# Side-chain requirements of a minibinder against a DUF3243 protein

A lone tyrosine stands beside two phenylalanines in the target site, a largely helical, hydrophobic surface fringed with charges. The target is a DUF3243 domain-containing protein from Bacillaceae, and the binder is a 77-residue minibinder of two helices joined by a loop.

Target sequence: MKMAFEKDSAIHDEKIESKMDQMSKEEMDSILDNFEHFKSYLHDKVSKGEKLGLSEDILAKAAKTAAEYLANNAEPKNREEYLLKELWKSGNDEQRTHLSHILVKLAKNEA

Starting binder: SRERRRRRLERLRSRLRIQYLIIRILTQALIIAAITNGGMSDKDKKEIIKDAEDSFKEAKKIFEKAEKIIDKLLKKL

Modelled complex:
Amino acid sequence: MKMAFEKDSAIHDEKIESKMDQMSKEEMDSILDNFEHFKSYLHDKVSKGEKLGLSEDILAKAAKTAAEYLANNAEPKNREEYLLKELWKSGNDEQRTHLSHILVKLAKNEA
Amino acid sequence: SRERRRRRLERLRSRLRIQYLIIRILTQALIIAAITNGGMSDKDKKEIIKDAEDSFKEAKKIFEKAEKIIDKLLKKL
Repeated sequence: MKMAFEKDSAIHDEKIESKMDQMSKEEMDSILDNFEHFKSYLHDKVSKGEKLGLSEDILAKAAKTAAEYLANNAEPKNREEYLLKELWKSGNDEQRTHLSHILVKLAKNEA
Repeated sequence: SRERRRRRLERLRSRLRIQYLIIRILTQALIIAAITNGGMSDKDKKEIIKDAEDSFKEAKKIFEKAEKIIDKLLKKL
């Protein structure tokens, strides 16, 4: 009787946790789907810009300016922003140019 | 297990942060490129800038909501 009561309580707690995990996963999956949708939208705008004369070189030069501004004017709010900022600060001008081309390629390939 | 759920949430948070950071940089890059490209019509410049601003605004809202949800779930673990 005592073992059966503890088993039923453990099963009840596990069912509650499983439902909370399912709800959280569903919300996260929905948010990730929205992010994938917006990444695809950005890819379409990069492609449109290229057709209107914004070559990859132009976009990479602009991305370099944007990244430099962010590195100099925004405090990192998380480890991922801190890592990118440190990577950026460690590079010379030519290395930052190459990294900016990689960032543009990521946008073009992630759609 | 609780630790497996924690690792999953932390990986999801990192993916979201990286994706958002890419969107932030490229949205501003599109605006800068449109402004500085002398071969683009004013109409095309306005369209690219408007689309980039709208995309960033939506992504920011989604990211901030997602981070709050993840932080809340991590605290419960």

All structures and effects on binding are computational judgements of a modelled interface, not measurements. Each mutant derives from, and is compared with, the incumbent, the best design so far; only an improvement is carried forward. Residues belong to the binder unless labelled as the target's.

## 1. L30→E/I32→Y/A66→K

L30 rests on target K45 and V46, I32 on target A62, T65 and A66, and binder A66 on target I31. The predicted takeaway is that binding deteriorates. E30 pairs with target K45 but leaves target V46, while D51 loses its own bridge to that lysine, and Y32 releases target A66. Hydrophobic contact seems to be spent merely to relocate a salt bridge.

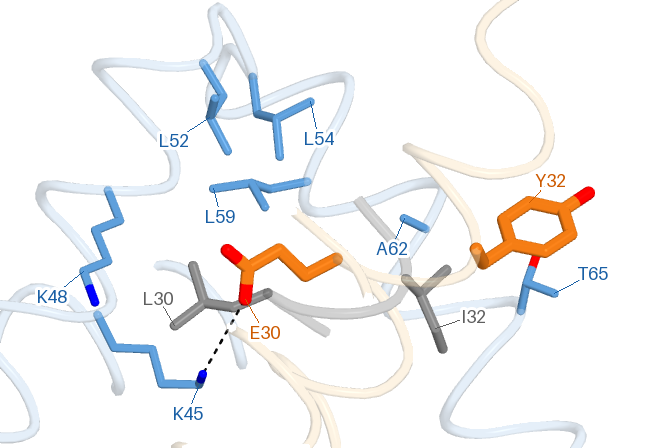
L30→E and I32→Y near target K45, A62 and T65, with old side chains gray, new ones orange and target residues blue. The close-ups each come from a single predicted structure, whose polar contacts are dashed; the description keeps to bonds found in a majority of the models.

## 2. L16→G/I25→N/A59→E

L16 contacts target L32 and F35, I25 meets target L103, and A59 grazes target F35 and F38. If these mutations are made, the binder is expected to bind worse. G16 and N25 keep only glancing contacts, a loss that probably outweighs the new hydrogen bond from E59 to target H37.

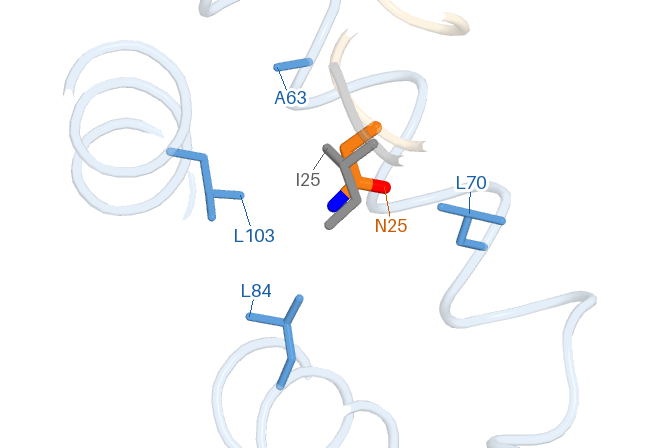
I25→N beside target A63, L70 and L103.

## 3. R24→I/A29→G

R24 forms a salt bridge with target E81, and A29 sits against target A62 and A63. The computed result is weaker binding. The bridge disappears, and both replacements scarcely reach the target. Glycine may cost both a fitted methyl group and helix stability, although its share is not isolated.

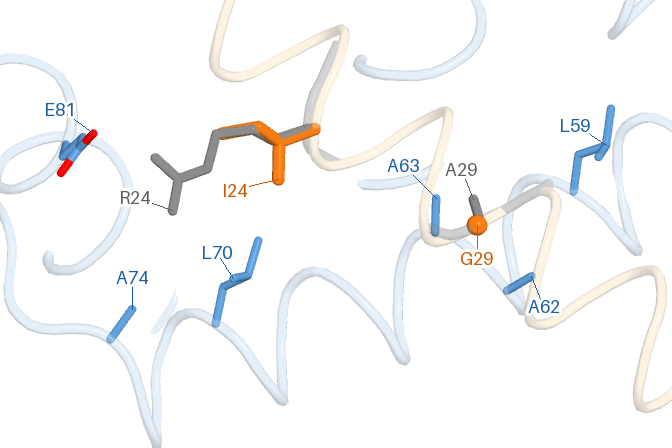
A29→G and R24→I with target A62, A63, L70 and E81.

## 4. R17→F/A29→G

R17 lies along target N78 and pairs with target E80; A29 faces target A62 and A63. Upon mutation, the complex is predicted to form less readily. F17 keeps both neighbours but cannot form the salt bridge, and G29 again withdraws. Either loss could be responsible.

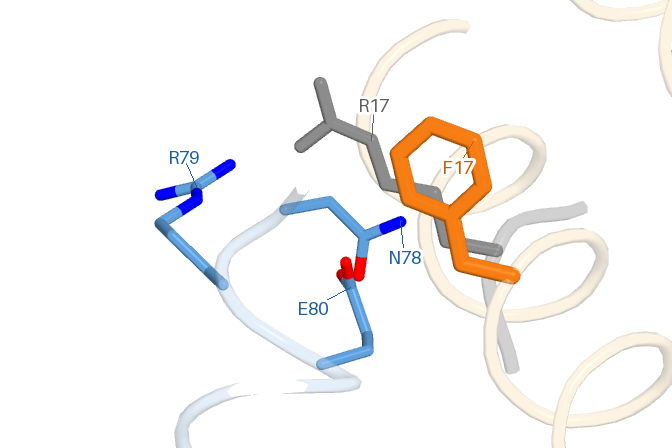
R17→F beside target N78, R79 and E80.

## 5. Q19→Y/L26→K

Q19 hydrogen-bonds to target E36, while L26 nestles against target V104 and A107. The takeaway here is that predicted binding deteriorates sharply. The binder can no longer be placed reliably, so new contacts are unknown. Forcing a charged lysine into a nonpolar patch is a plausible cause.

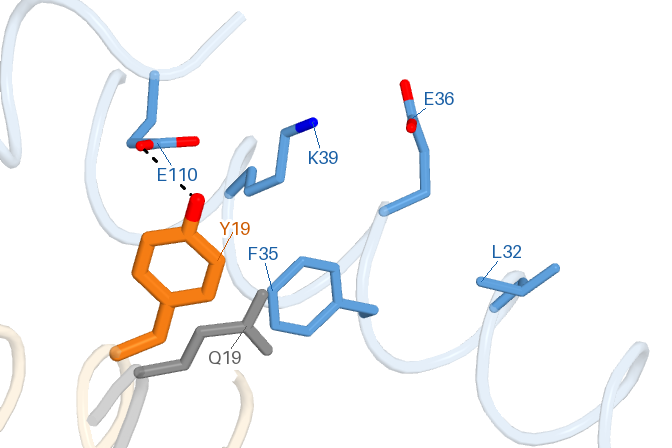
Q19→Y near target F35, E36 and K39.

## 6. R24→Y/A66→Q

R24 pairs with target E81, and binder A66 touches target I31. With both replaced, the binder is expected to bind about equally well, and the incumbent stays. Y24 leans on target L70, while Q66 reaches target I31 and N34. The added packing may offset the lost salt bridge.

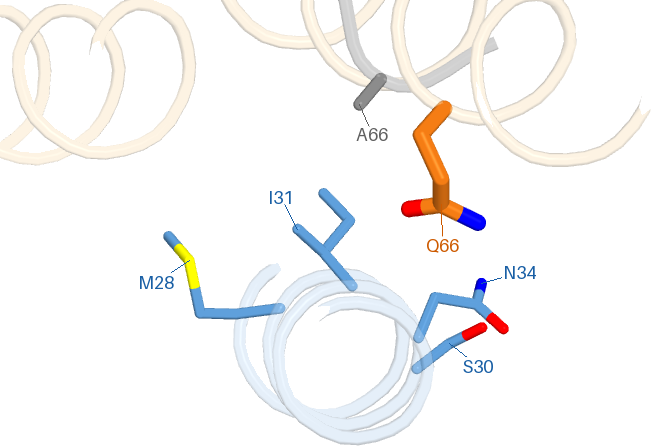
A66→Q beside target I31 and N34.

## 7. L21→Y/I23→V/A29→R

L21 contacts target E81 and L84, I23 target F35, K39 and L42, and A29 target A62 and A63. Computed binding is far weaker, and no dependable arrangement of the complex emerges. Arginine probably cannot fit where alanine meets the target helix, though the other mutations may contribute.

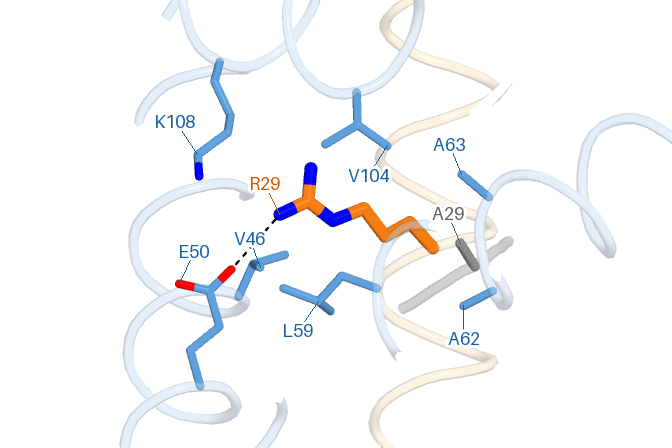
A29→R among target L59, A62, A63 and V104.

## 8. L16→I/S55→A

L16 lies against target L32 and F35, and S55 against the tyrosine, target Y41. Upon these mutations, the modelled complex forms more readily, and this mutant becomes the incumbent. I16 contacts target I31 and F35, A55 spans target F38 and Y41, and I48 gains target L54. Alanine, nonpolar and helix-favoring, may suit the aromatic surface better than serine, but the credit cannot be divided.

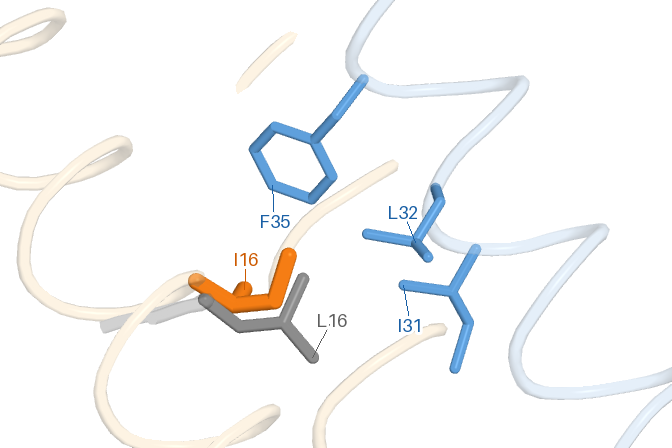
L16→I with target I31, L32 and F35.

## 9. Q19→M/L26→R/L73→I

In the new incumbent, Q19 only brushes target F35, K39 and E110. L26 contacts target L42, V46 and A107, and L73 target S24 and E27. The prediction is that binding deteriorates greatly. M19 settles on target F35 and K39, but R26 retains only target A107, and I73 only target S24. A charge at position 26 again appears poorly tolerated.

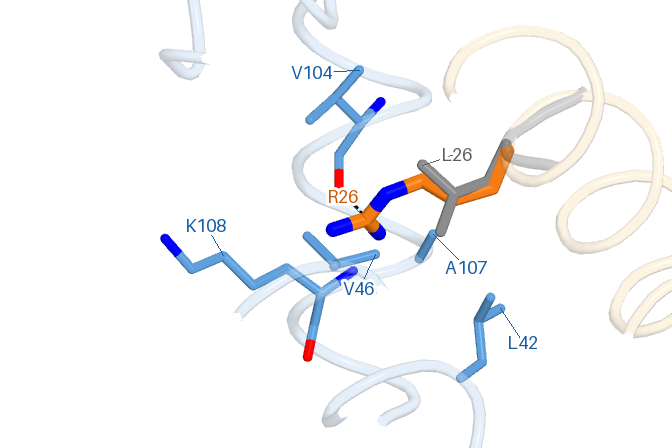
L26→R among target L42, V46 and A107.

## 10. R17→K/I18→Y

R17 touches target N78 and bridges to target E80, which I18 also contacts. If both are mutated, the binder is predicted to bind far worse. K17 keeps only target N78, and Y18 turns to target L106. Both leave target E80, suggesting that conserving the positive charge is not enough here.

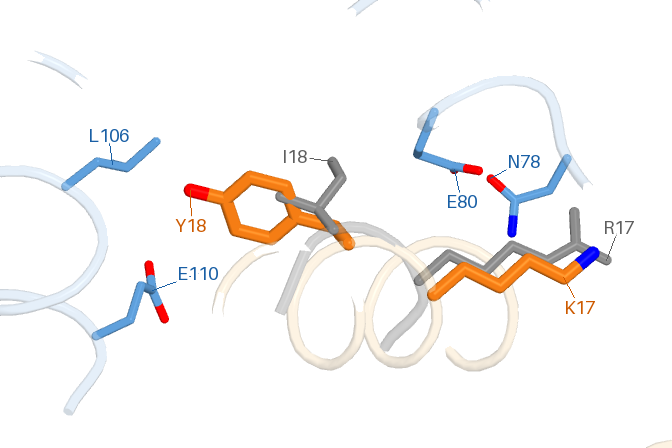
R17→K and I18→Y near target N78, E80 and L106.

## 11. L12→Y/K72→H

L12 covers target M28 and L32, and K72 pairs with target E27. The computation gives weaker binding. Y12 keeps its neighbours and adds a hydrogen bond to target D29, but H72 disengages and I23 loses target F38 and L42. These losses apparently exceed the gain.

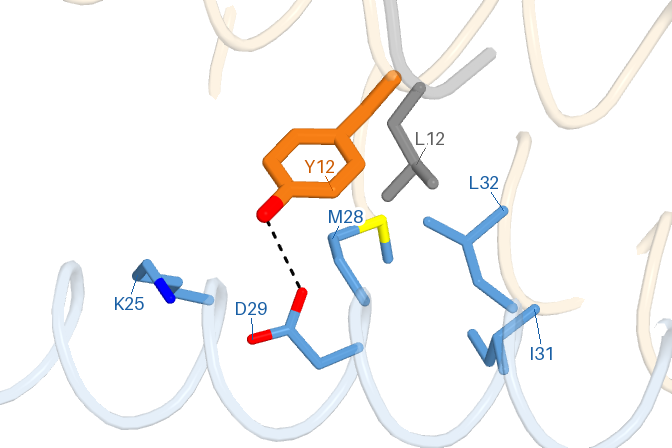
L12→Y beside target M28, D29 and L32.

## 12. R17→Y/M40→V/D44→F

R17 bridges to target E80, M40 in the loop covers target L52 and L54, and D44 touches target L52. Upon mutation, the complex is predicted to form far less readily. Its geometry is too uncertain to supply an explanation, although tyrosine cannot preserve the salt bridge.

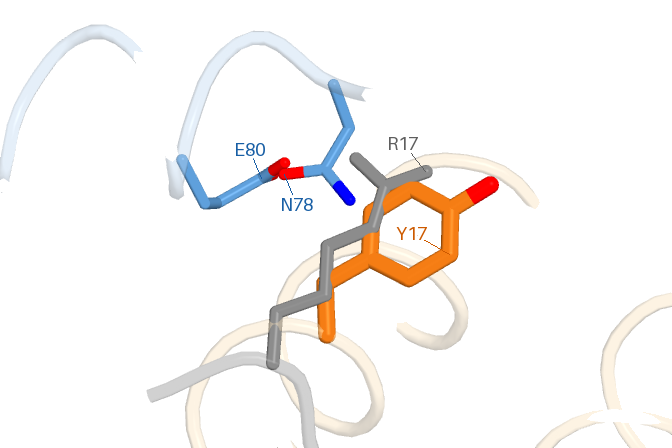
R17→Y with target N78 and E80.

## 13. L12→F/E47→D/K72→Y

L12 rests on target M28 and L32, while E47 and K72 pair with target K48 and E27, respectively. The modelled takeaway is that binding deteriorates. F12 adds target I31, but neither D47 nor Y72 holds a lasting contact. Extra packing seems not to repay the lost charge pairing.

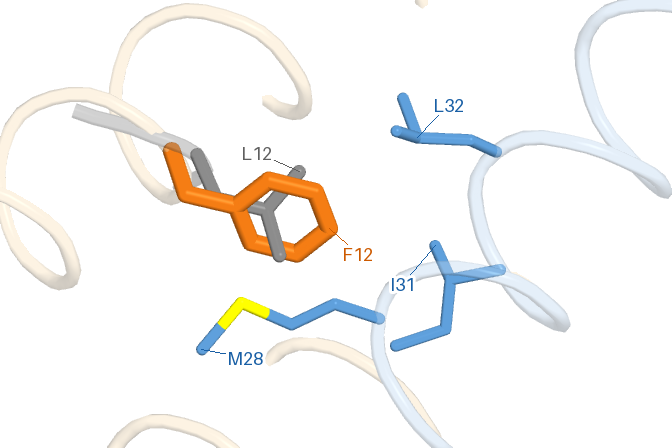
L12→F against target M28, I31 and L32.

## 14. Q19→F/I32→W

Q19 skims target F35, K39 and E110, and I32 fits against target A62, T65 and A66. If both become aromatic, the binder is expected to bind worse. F19 engages target F35 and K39, but W32 keeps only target A62. Like tyrosine earlier, tryptophan may be too bulky to follow this helix surface.

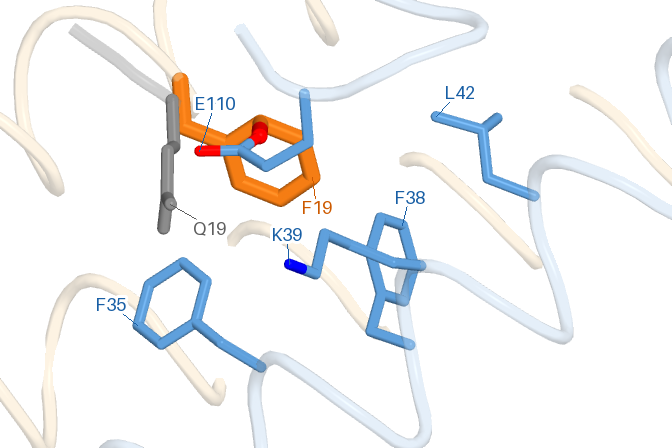
Q19→F near target F35, F38 and K39.

## 15. I25→A/A29→G/I62→N

I25 contacts target A63, A29 target A62 and A63, and I62 target F35 and F38. Computed binding is much weaker, with no trustworthy placement of the binder. Stripping nonpolar surface from both helices at once probably undermines the interface core.

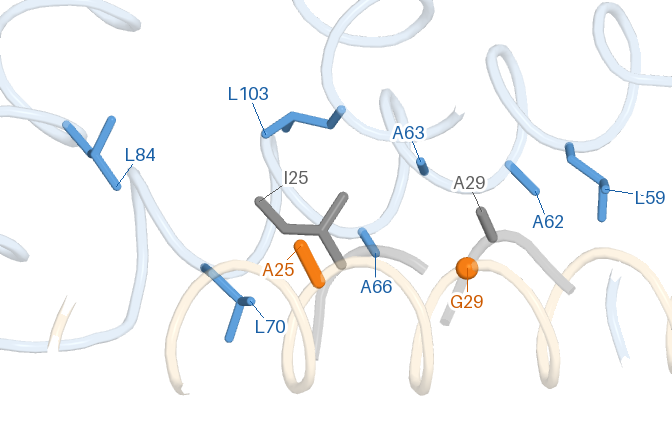
A29→G and I25→A with target A62, A63, L70 and L103.

## 16. E58→R/I62→L/L73→K

E58 touches target F38, I62 target F35 and F38, and L73 target S24 and E27. Upon these mutations, the predicted complex forms more readily, making this the incumbent. R58 extends over target F38 and Y41, L62 adds target N34, and K73 forms a salt bridge with target E27. Broader packing and complementary charge along the second helix may both contribute.

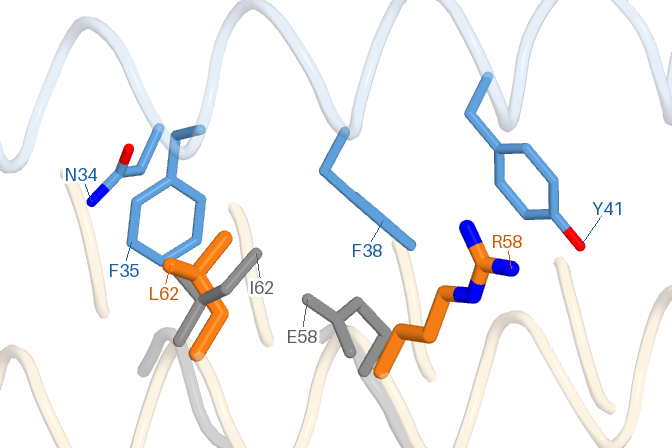
I62→L and E58→R beside target N34, F35, F38 and Y41.

## 17. R8→L/I48→T/D54→F

R8 lies on target M28, I48 on target L52 and L54, and D54 just reaches target Y41. The takeaway is a steep deterioration in predicted binding. None of the replacements maintains contact with the target. Leucine may lack arginine's reach, and threonine is probably too small and polar for the target's leucine pair.

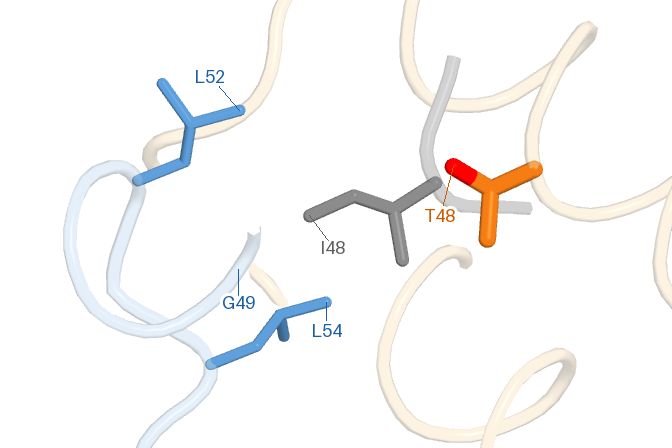
I48→T near target G49, L52 and L54.

## 18. R13→Q/Q19→P/I23→A

R13 has no persistent partner, Q19 grazes target F35, K39 and E110, and I23 contacts target F38 and L42. If these mutations are made, the binder is predicted to bind better, and they are kept. P19 sits against target F35 and K39, A23 retains target F38, and Q13 brushes target R79. Nearby, L26 trades target L42 and V46 for target L103 and V104, and R24 gains target L70. Proline usually disrupts helices, but together with the smaller alanine it may let this one settle differently.

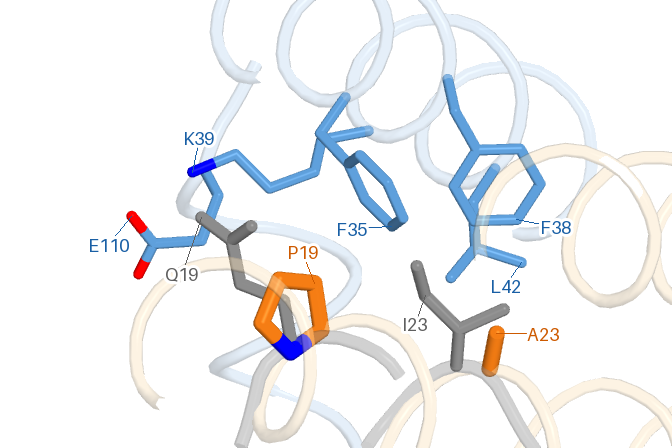
Q19→P and I23→A with target F35, F38, K39 and L42.

## What the target wants from a binder

The best design is mutant 18, which carries R13→Q/L16→I/Q19→P/I23→A/S55→A/E58→R/I62→L/L73→K and is predicted to bind far better than the start.

Final binder: SRERRRRRLERLQSRIRIPYLIARILTQALIIAAITNGGMSDKDKKEIIKDAEDAFKRAKKLFEKAEKIIDKKLKKL

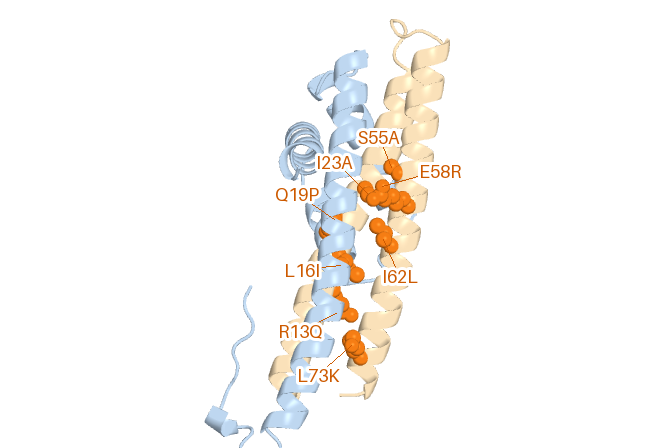
The final complex, with the target pale blue, the binder pale orange and side chains that differ from the start as orange spheres.

Because every mutant combines mutations, preferences at single positions remain inferences. The predictions favor a closely fitted nonpolar face on the first helix: I25 and L26 against the patch around target L103, a small alanine at 29 against target A62 and A63, and an aliphatic I32 beside it. Around the target's aromatic F35, F38 and Y41, they favor the compact I16, P19, A23, A55 and L62, together with the long side chain of R58. In and near the loop, hydrophobic M40 and I48 cover target L52 and L54.

At the rim, the predictions favor complementary charges: R17 with target E80, E47 and D51 with target K48 and K45, and K73 with target E27. The bridge from R24 to target E81 appears replaceable. They disfavor designs with a positive charge at 26, glycine or arginine at 29, aromatics at 32, small or polar residues at 25 and 48, or any tested substitute for R17.